# Antibody substitutions against a halobacterial output domain-containing protein

The target was a halobacterial output domain-containing protein from Halococcus.

Target sequence: MSTTESLTNRERVENALAALLETDENGNSYRYFRASDLNDIDPEVSGAIAGSHLPTIEEESPLSNGLVVDRYTDTDCGPTLWTVRREQ

Starting antibody Fv, numbered sequentially along each chain: VH: EVQLVESGGGVVQPGGSLRLSCVASGFTVSSYVMNWVRQAPGKGLEWVAFVIGKGGNQYYAESVRGRFTISRDDSKNTVFLQMDSLRPEDTAIYYCAKEIHIYDGGDELIGMYHWGQGTLVTVSS VL: QSALTQPASVSGSPGQSITISCTGTSSDVGFLDYVSWYRQHPGEAPKAIIFDVSKRASGISNRFSGSKFGNTASLTISGLQAEDEADYYCAALGRNIPSLFGGGTKVTVL

All structures and effects on binding were computed, not measured, and reflect how a structure prediction model rated the interface.

## Heavy-chain Y103F

Heavy-chain Y103F left predicted affinity essentially unchanged, so the starting design remained the reference. In CDR-H3, the tyrosine had rested against C77 in a target loop, while phenylalanine found no lasting contact. Light-chain N96 gained hydrogen bonds to target N28 and Y30, so the loss was either minor or offset.

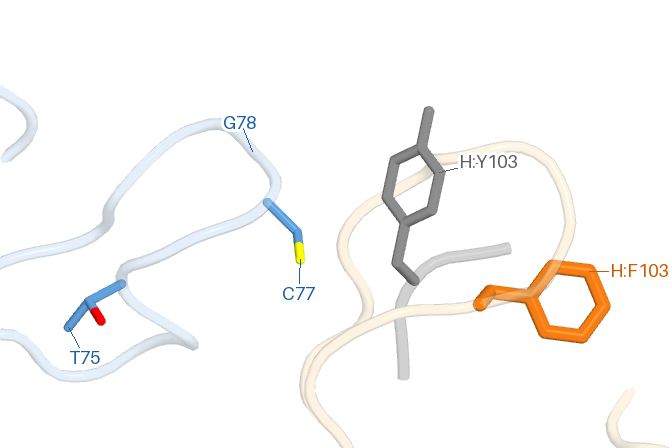
Heavy-chain Y103F near target T75, C77 and G78, with the old side chain gray, the new one orange and target residues blue. Dashes in these pictures mark polar contacts in a single prediction; the description keeps to bonds found in a majority of the models.

## Heavy-chain F50T

Heavy-chain F50T was a poorer predicted binder and was dropped. The CDR-H2 phenylalanine had packed against target Y72, and with threonine the complex could not be modelled reliably. A small polar side chain probably could not reproduce that aromatic contact.

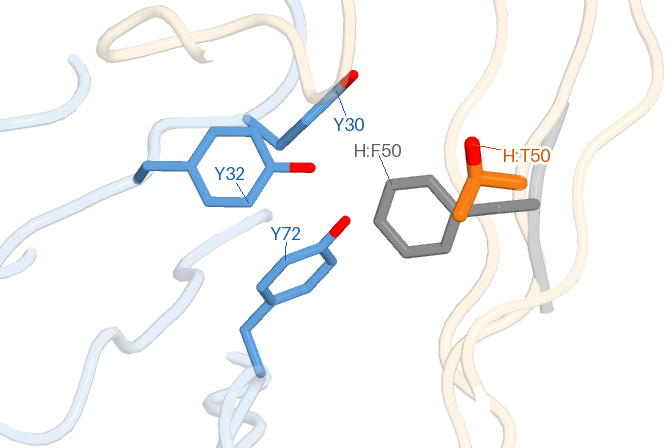
Heavy-chain F50T laid onto the reference pose, with target Y30, Y32 and Y72.

## Heavy-chain K54H

Heavy-chain K54H was level with the reference by the score and was not kept. The CDR-H2 lysine had only grazed E58 on a target helix. Histidine packed against that glutamate and hydrogen-bonded to it, but the closer contact brought no evident benefit.

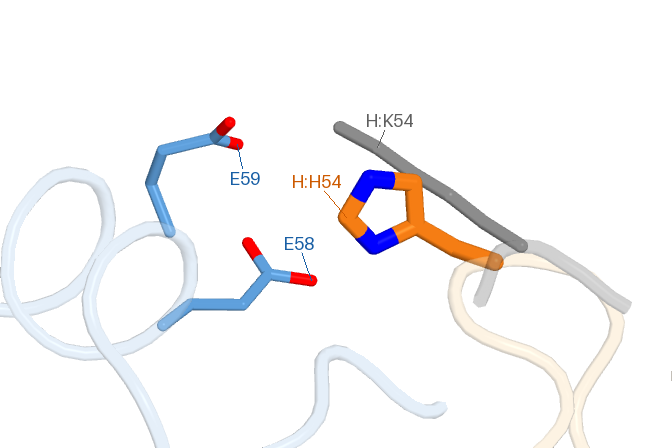
Heavy-chain K54H beside target E58 and E59.

## Heavy-chain F50P + Y103F

Heavy-chain F50P + Y103F was expected neither to help nor to hurt, and the reference stood. Both positions lost their target partners, Y72 and C77 respectively, and the antibody bound in a different modelled pose. The tie therefore said little about whether F50 was dispensable in the original arrangement.

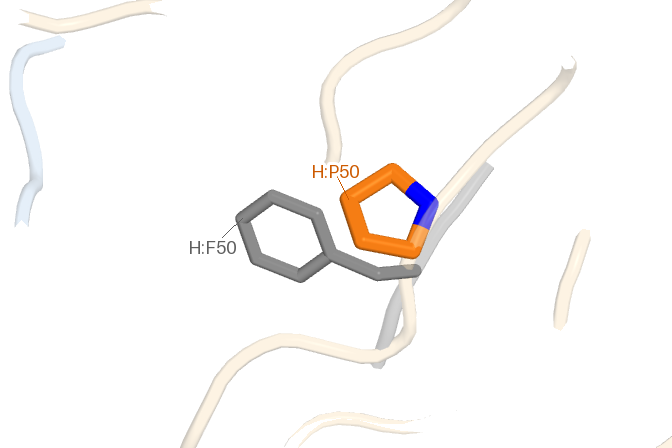
Heavy-chain F50P with the old binder laid onto the new pose and no target residue close enough to draw.

## Light-chain R95Y

Light-chain R95Y was expected to enhance affinity and became the reference. The CDR-L3 arginine had placed its positive charge beside R31 on a target strand. Tyrosine kept both the packing on R31 and the backbone-to-backbone hydrogen bond with target Y32, while heavy-chain K54 gained a salt bridge to target E58. A neutral ring suits an arginine neighbor, although the contacts did not establish that relief of repulsion caused the gain.

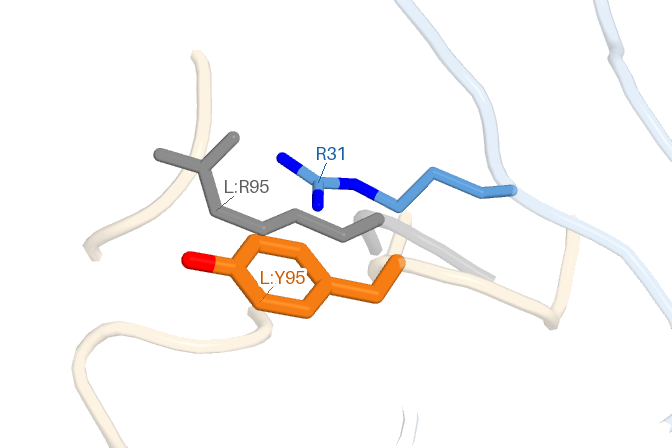
Light-chain R95Y beside target R31.

## Heavy-chain K54N

Heavy-chain K54N was inferior by the score and was set aside. In the new reference, lysine formed a salt bridge with target E58 while also lying near the like-charged target R71. Asparagine offered only a hydrogen bond to E58. Once formed, the salt bridge apparently outweighed the nearby repulsion; histidine had been tolerated in a design that lacked it.

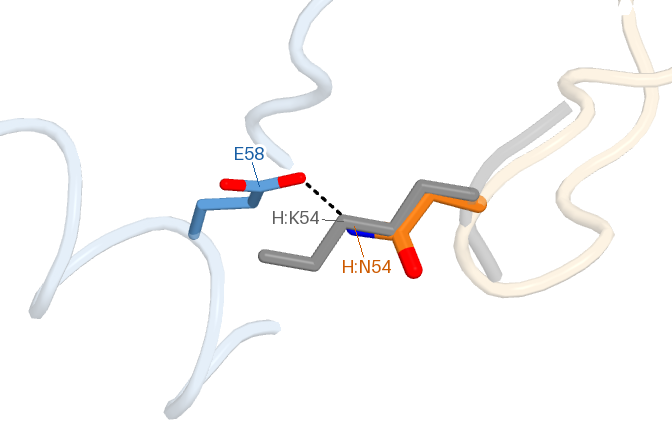
Heavy-chain K54N beside target E58.

## Heavy-chain Y59W

Heavy-chain Y59W was expected to reduce affinity sharply and was discarded. This CDR-H2 tyrosine had packed against target Y30, D70, T83 and R85, hydrogen-bonding to D70 and T83. Tryptophan yielded no dependable pose. Its larger ring lacks the hydroxyl and probably fitted poorly among these closely spaced residues.

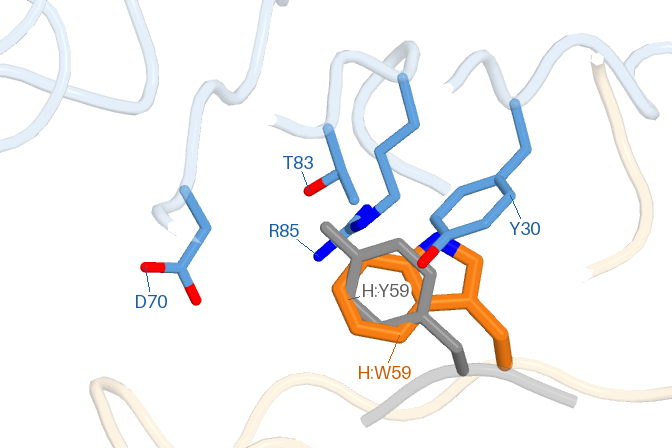
Heavy-chain Y59W among target Y30, D70, T83 and R85.

## Heavy-chain I52Y

Heavy-chain I52Y was a much poorer predicted binder, leaving the reference in place. Isoleucine in CDR-H2 had lain against target D70 and Y72, where a strand runs into a loop. The variant's placement was uncertain, plausibly because a long aromatic side chain crowded a space suited to a compact one.

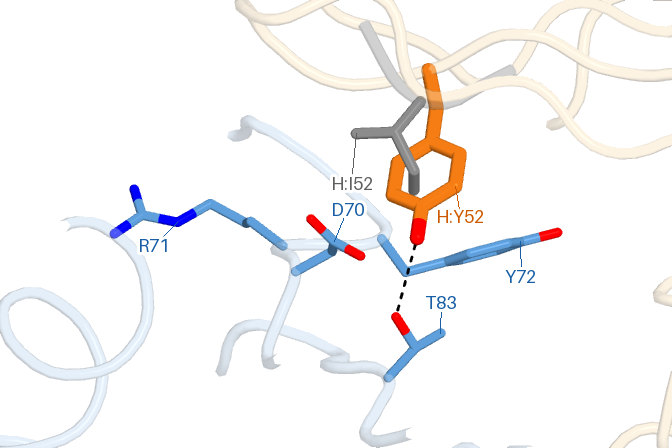
Heavy-chain I52Y near target D70, R71, Y72 and T83.

## Heavy-chain N57Q

Heavy-chain N57Q was expected to hurt binding and was not retained. The CDR-H2 asparagine had both packed against and hydrogen-bonded to target D70, whereas glutamine gave no trustworthy complex. The two share an amide group, so the extra methylene may have carried it beyond a good bonding position.

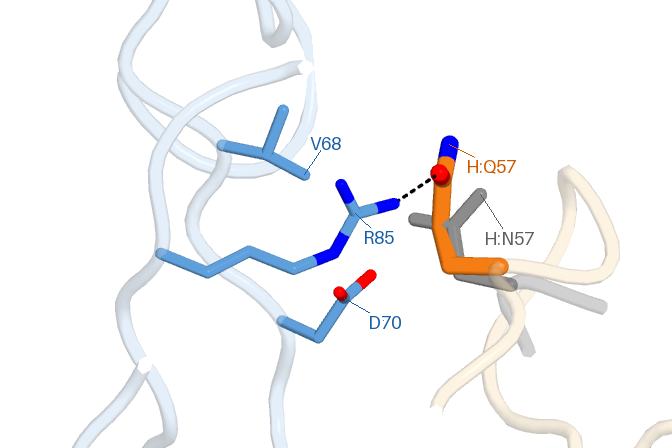
Heavy-chain N57Q near target V68, D70 and R85.

## Heavy-chain Y103D

With heavy-chain Y103D, predicted affinity fell and the reference stayed. The tyrosine had touched target C77, and the aspartate variant did not settle into a credible pose. Phenylalanine had lost the same contact harmlessly, so the likelier problem was removing the ring or adding negative charge near target D74 and D76.

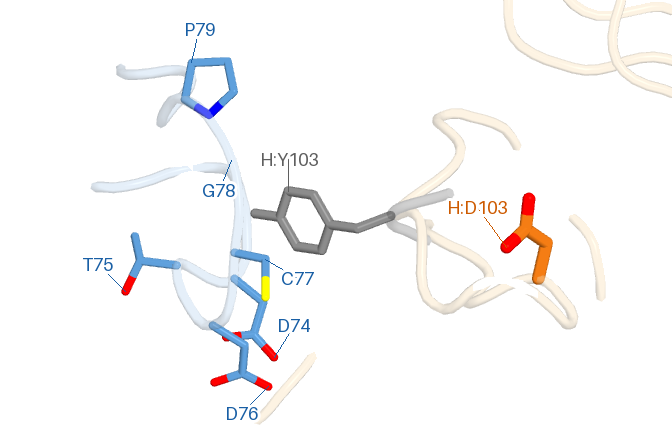
Heavy-chain Y103D laid onto the reference pose, beside the target loop from D74 to P79.

## Heavy-chain V33F + light-chain L93V

Heavy-chain V33F + light-chain L93V was far inferior by the score and was abandoned. Heavy-chain V33 in CDR-H1 had packed on target Y72, and light-chain L93 in CDR-L3 on target Y32. No reliable pose emerged. Crowding at the first site or reduced reach at the second could have been responsible, but the pair did not separate them.

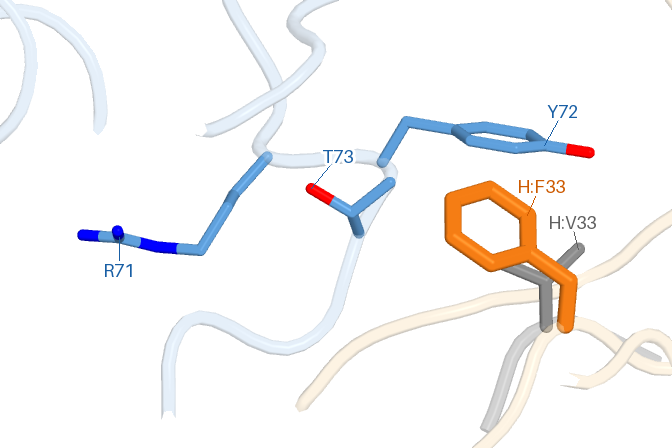
Heavy-chain V33F laid onto the reference pose, with target R71, Y72 and T73.

## Light-chain G94M

Light-chain G94M was expected to reduce affinity and went no further. The glycine had made only glancing contact with target Y32, yet methionine left the binding mode unresolved. The contacts did not explain this, though CDR-L3 may have needed glycine's small size or backbone freedom.

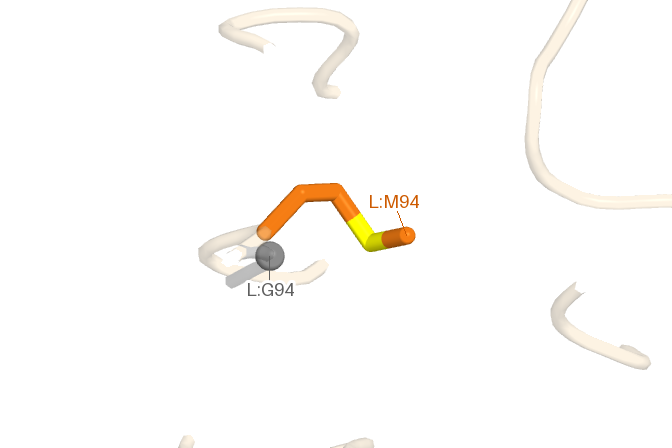
Light-chain G94M, with no target residue close enough to draw.

## Light-chain L32Y

Light-chain L32Y was a far better predicted binder and replaced the reference. The CDR-L1 leucine had scarcely reached target R34 and L81. Tyrosine packed against both and against D37 on a target helix, forming hydrogen bonds to D37 and the R34 backbone. Its longer ring and polar tip seemed well matched to this partly greasy, partly charged patch.

Contacts also shifted elsewhere. Heavy-chain Y60 and R65 gained hydrogen bonds to target Y30, while light-chain N96 lost its backbone bond to that residue and light-chain P98 stopped packing on target Y32.

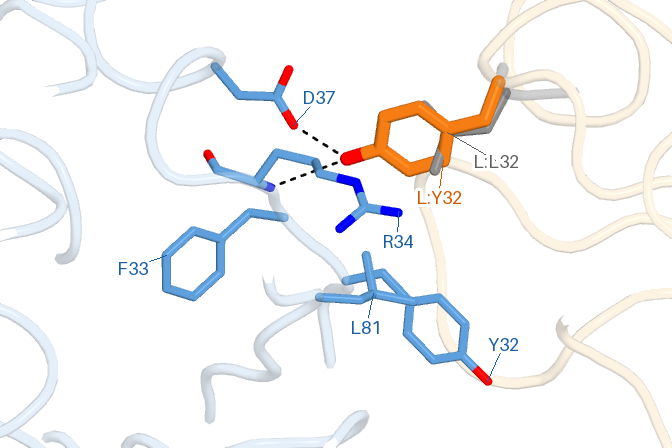
Light-chain L32Y near target Y32, F33, R34, D37 and L81.

## Light-chain Y95K

Light-chain Y95K made no appreciable difference to predicted affinity, and tyrosine was retained. The tyrosine had by now formed hydrogen bonds to target T23 and R31. Lysine lost the T23 bond and restored a positive charge beside R31, but kept the R31 packing, a backbone-mediated bond to R31 and the backbone pairing with target Y32. This tolerance argued against charge alone explaining the R95Y gain.

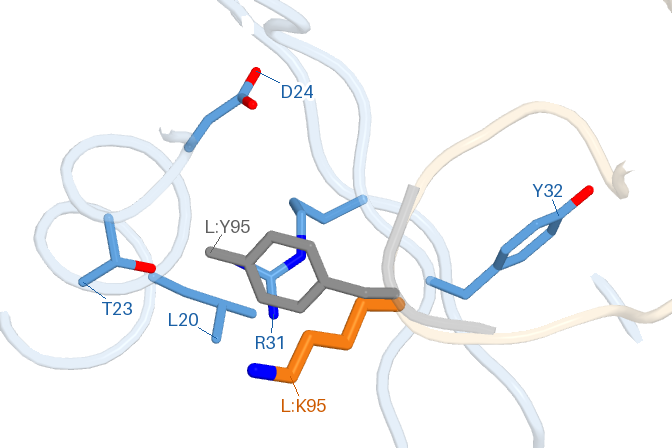
Light-chain Y95K near target L20, T23, D24, R31 and Y32.

## Light-chain L93I

Light-chain L93I was comparable by the score and was not adopted. Leucine had touched target Y32, Y72 and L81, whereas its isomer reached only Y32. New contacts may have compensated: heavy-chain Y103 packed on target P79, and light-chain S99 hydrogen-bonded to target Y32.

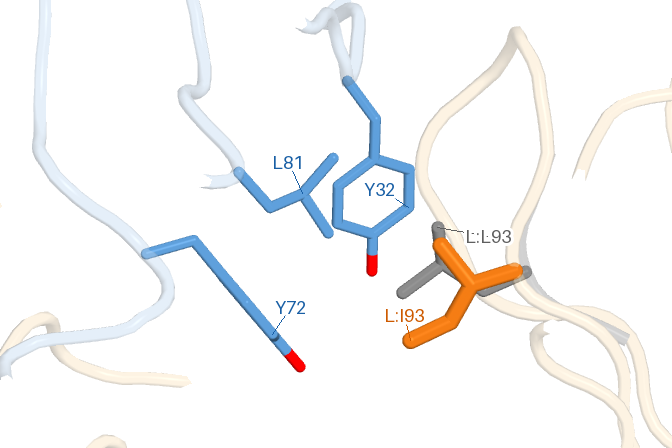
Light-chain L93I among target Y32, Y72 and L81.

## Heavy-chain Y59F + light-chain Y95L

Heavy-chain Y59F + light-chain Y95L was expected to hurt binding severely and was rejected. Phenylalanine still packed on target Y30, T83 and R85, but lost all contact with D70 and the hydrogen bond to T83. Leucine kept the R31 packing and Y32 backbone pairing but lost the hydrogen bonds to target T23 and R31. Heavy-chain Y60 and H101 also lost contacts.

The results for Y59W and Y95K made the heavy-chain hydroxyl the stronger suspect, although neither substitution here was tested alone.

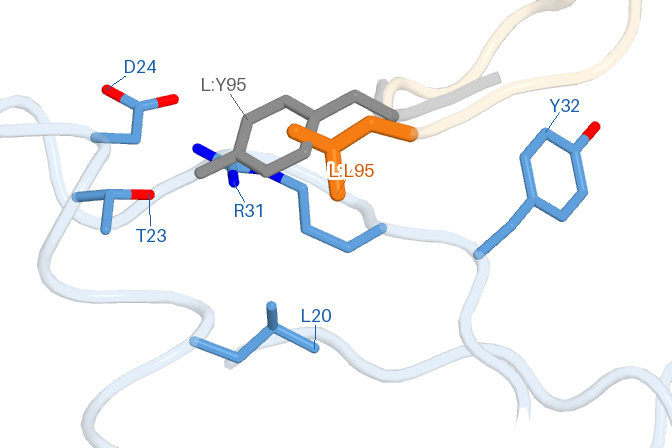
Light-chain Y95L near target L20, T23, D24, R31 and Y32.

## Heavy-chain G55K + Q58W

Heavy-chain G55K + Q58W was superior by the score and became the reference. Both positions lay in CDR-H2. Glycine had made no consistent contact, whereas lysine hydrogen-bonded to the backbone of target E58, E59 and S61, where carbonyls at a helix end can welcome a positive charge. Glutamine had only brushed target R85; tryptophan spread across target Y30, R85 and Q88 and made a backbone hydrogen bond to R85.

Heavy-chain N57, I100 and G106 gained contacts with target V68, Y72 and T75, respectively. Heavy-chain Y59 lost its bond to target D70, and heavy-chain Y60 and R65 each lost a contact with target Y30. Neither substitution could be credited individually.

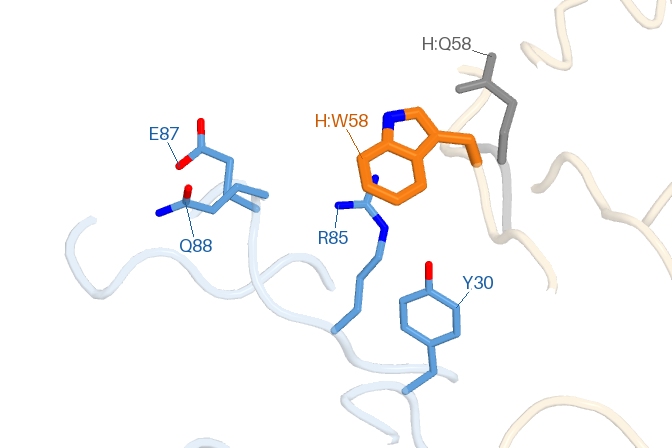
Heavy-chain Q58W near target Y30, R85, E87 and Q88.

## The final design

The best design carried heavy-chain G55K + Q58W and light-chain L32Y + R95Y. It was a far better predicted binder than the start, with a confidently modelled interface.

Final sequence: VH: EVQLVESGGGVVQPGGSLRLSCVASGFTVSSYVMNWVRQAPGKGLEWVAFVIGKKGNWYYAESVRGRFTISRDDSKNTVFLQMDSLRPEDTAIYYCAKEIHIYDGGDELIGMYHWGQGTLVTVSS VL: QSALTQPASVSGSPGQSITISCTGTSSDVGFYDYVSWYRQHPGEAPKAIIFDVSKRASGISNRFSGSKFGNTASLTISGLQAEDEADYYCAALGYNIPSLFGGGTKVTVL

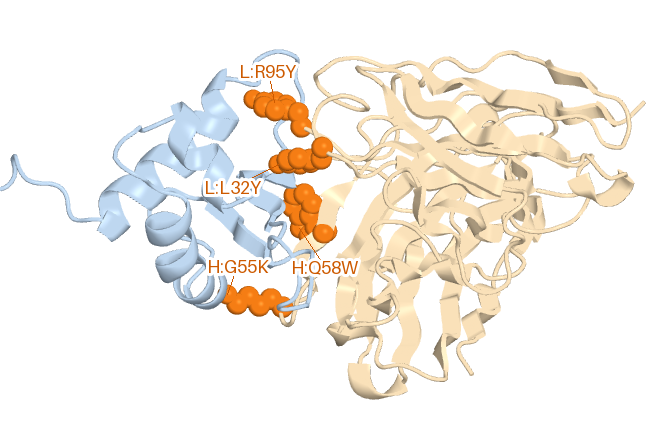
The final complex, with the target pale blue, the binder pale orange and side chains that differ from the start as orange spheres.

## What this target wants from a binder

The predictions favored nonpolar packing around target Y72, supplied by heavy-chain V33, F50 and I52. On the adjoining strands, they favored a short amide at heavy-chain 57 for target D70 and a tyrosine at heavy-chain 59, whose bond to target T83 persisted. Lysine at heavy-chain 55 and tryptophan at 58 extended the modelled interface as a pair.

In the light chain, the clearest predicted gain came from tyrosine at 32, reaching target R34, D37 and L81. Position 95 kept its backbone pairing with target Y32 throughout and favored tyrosine over arginine, though lysine was later tolerated. Position 93 accepted leucine or isoleucine.

The predictions disfavored enlarging heavy-chain 52, 57 or 59 or light-chain G94, and placing threonine at heavy-chain 50, asparagine at 54 or aspartate at 103. Added bulk was favored mainly where a side chain had fallen short of the target, and disfavored where it already fitted closely.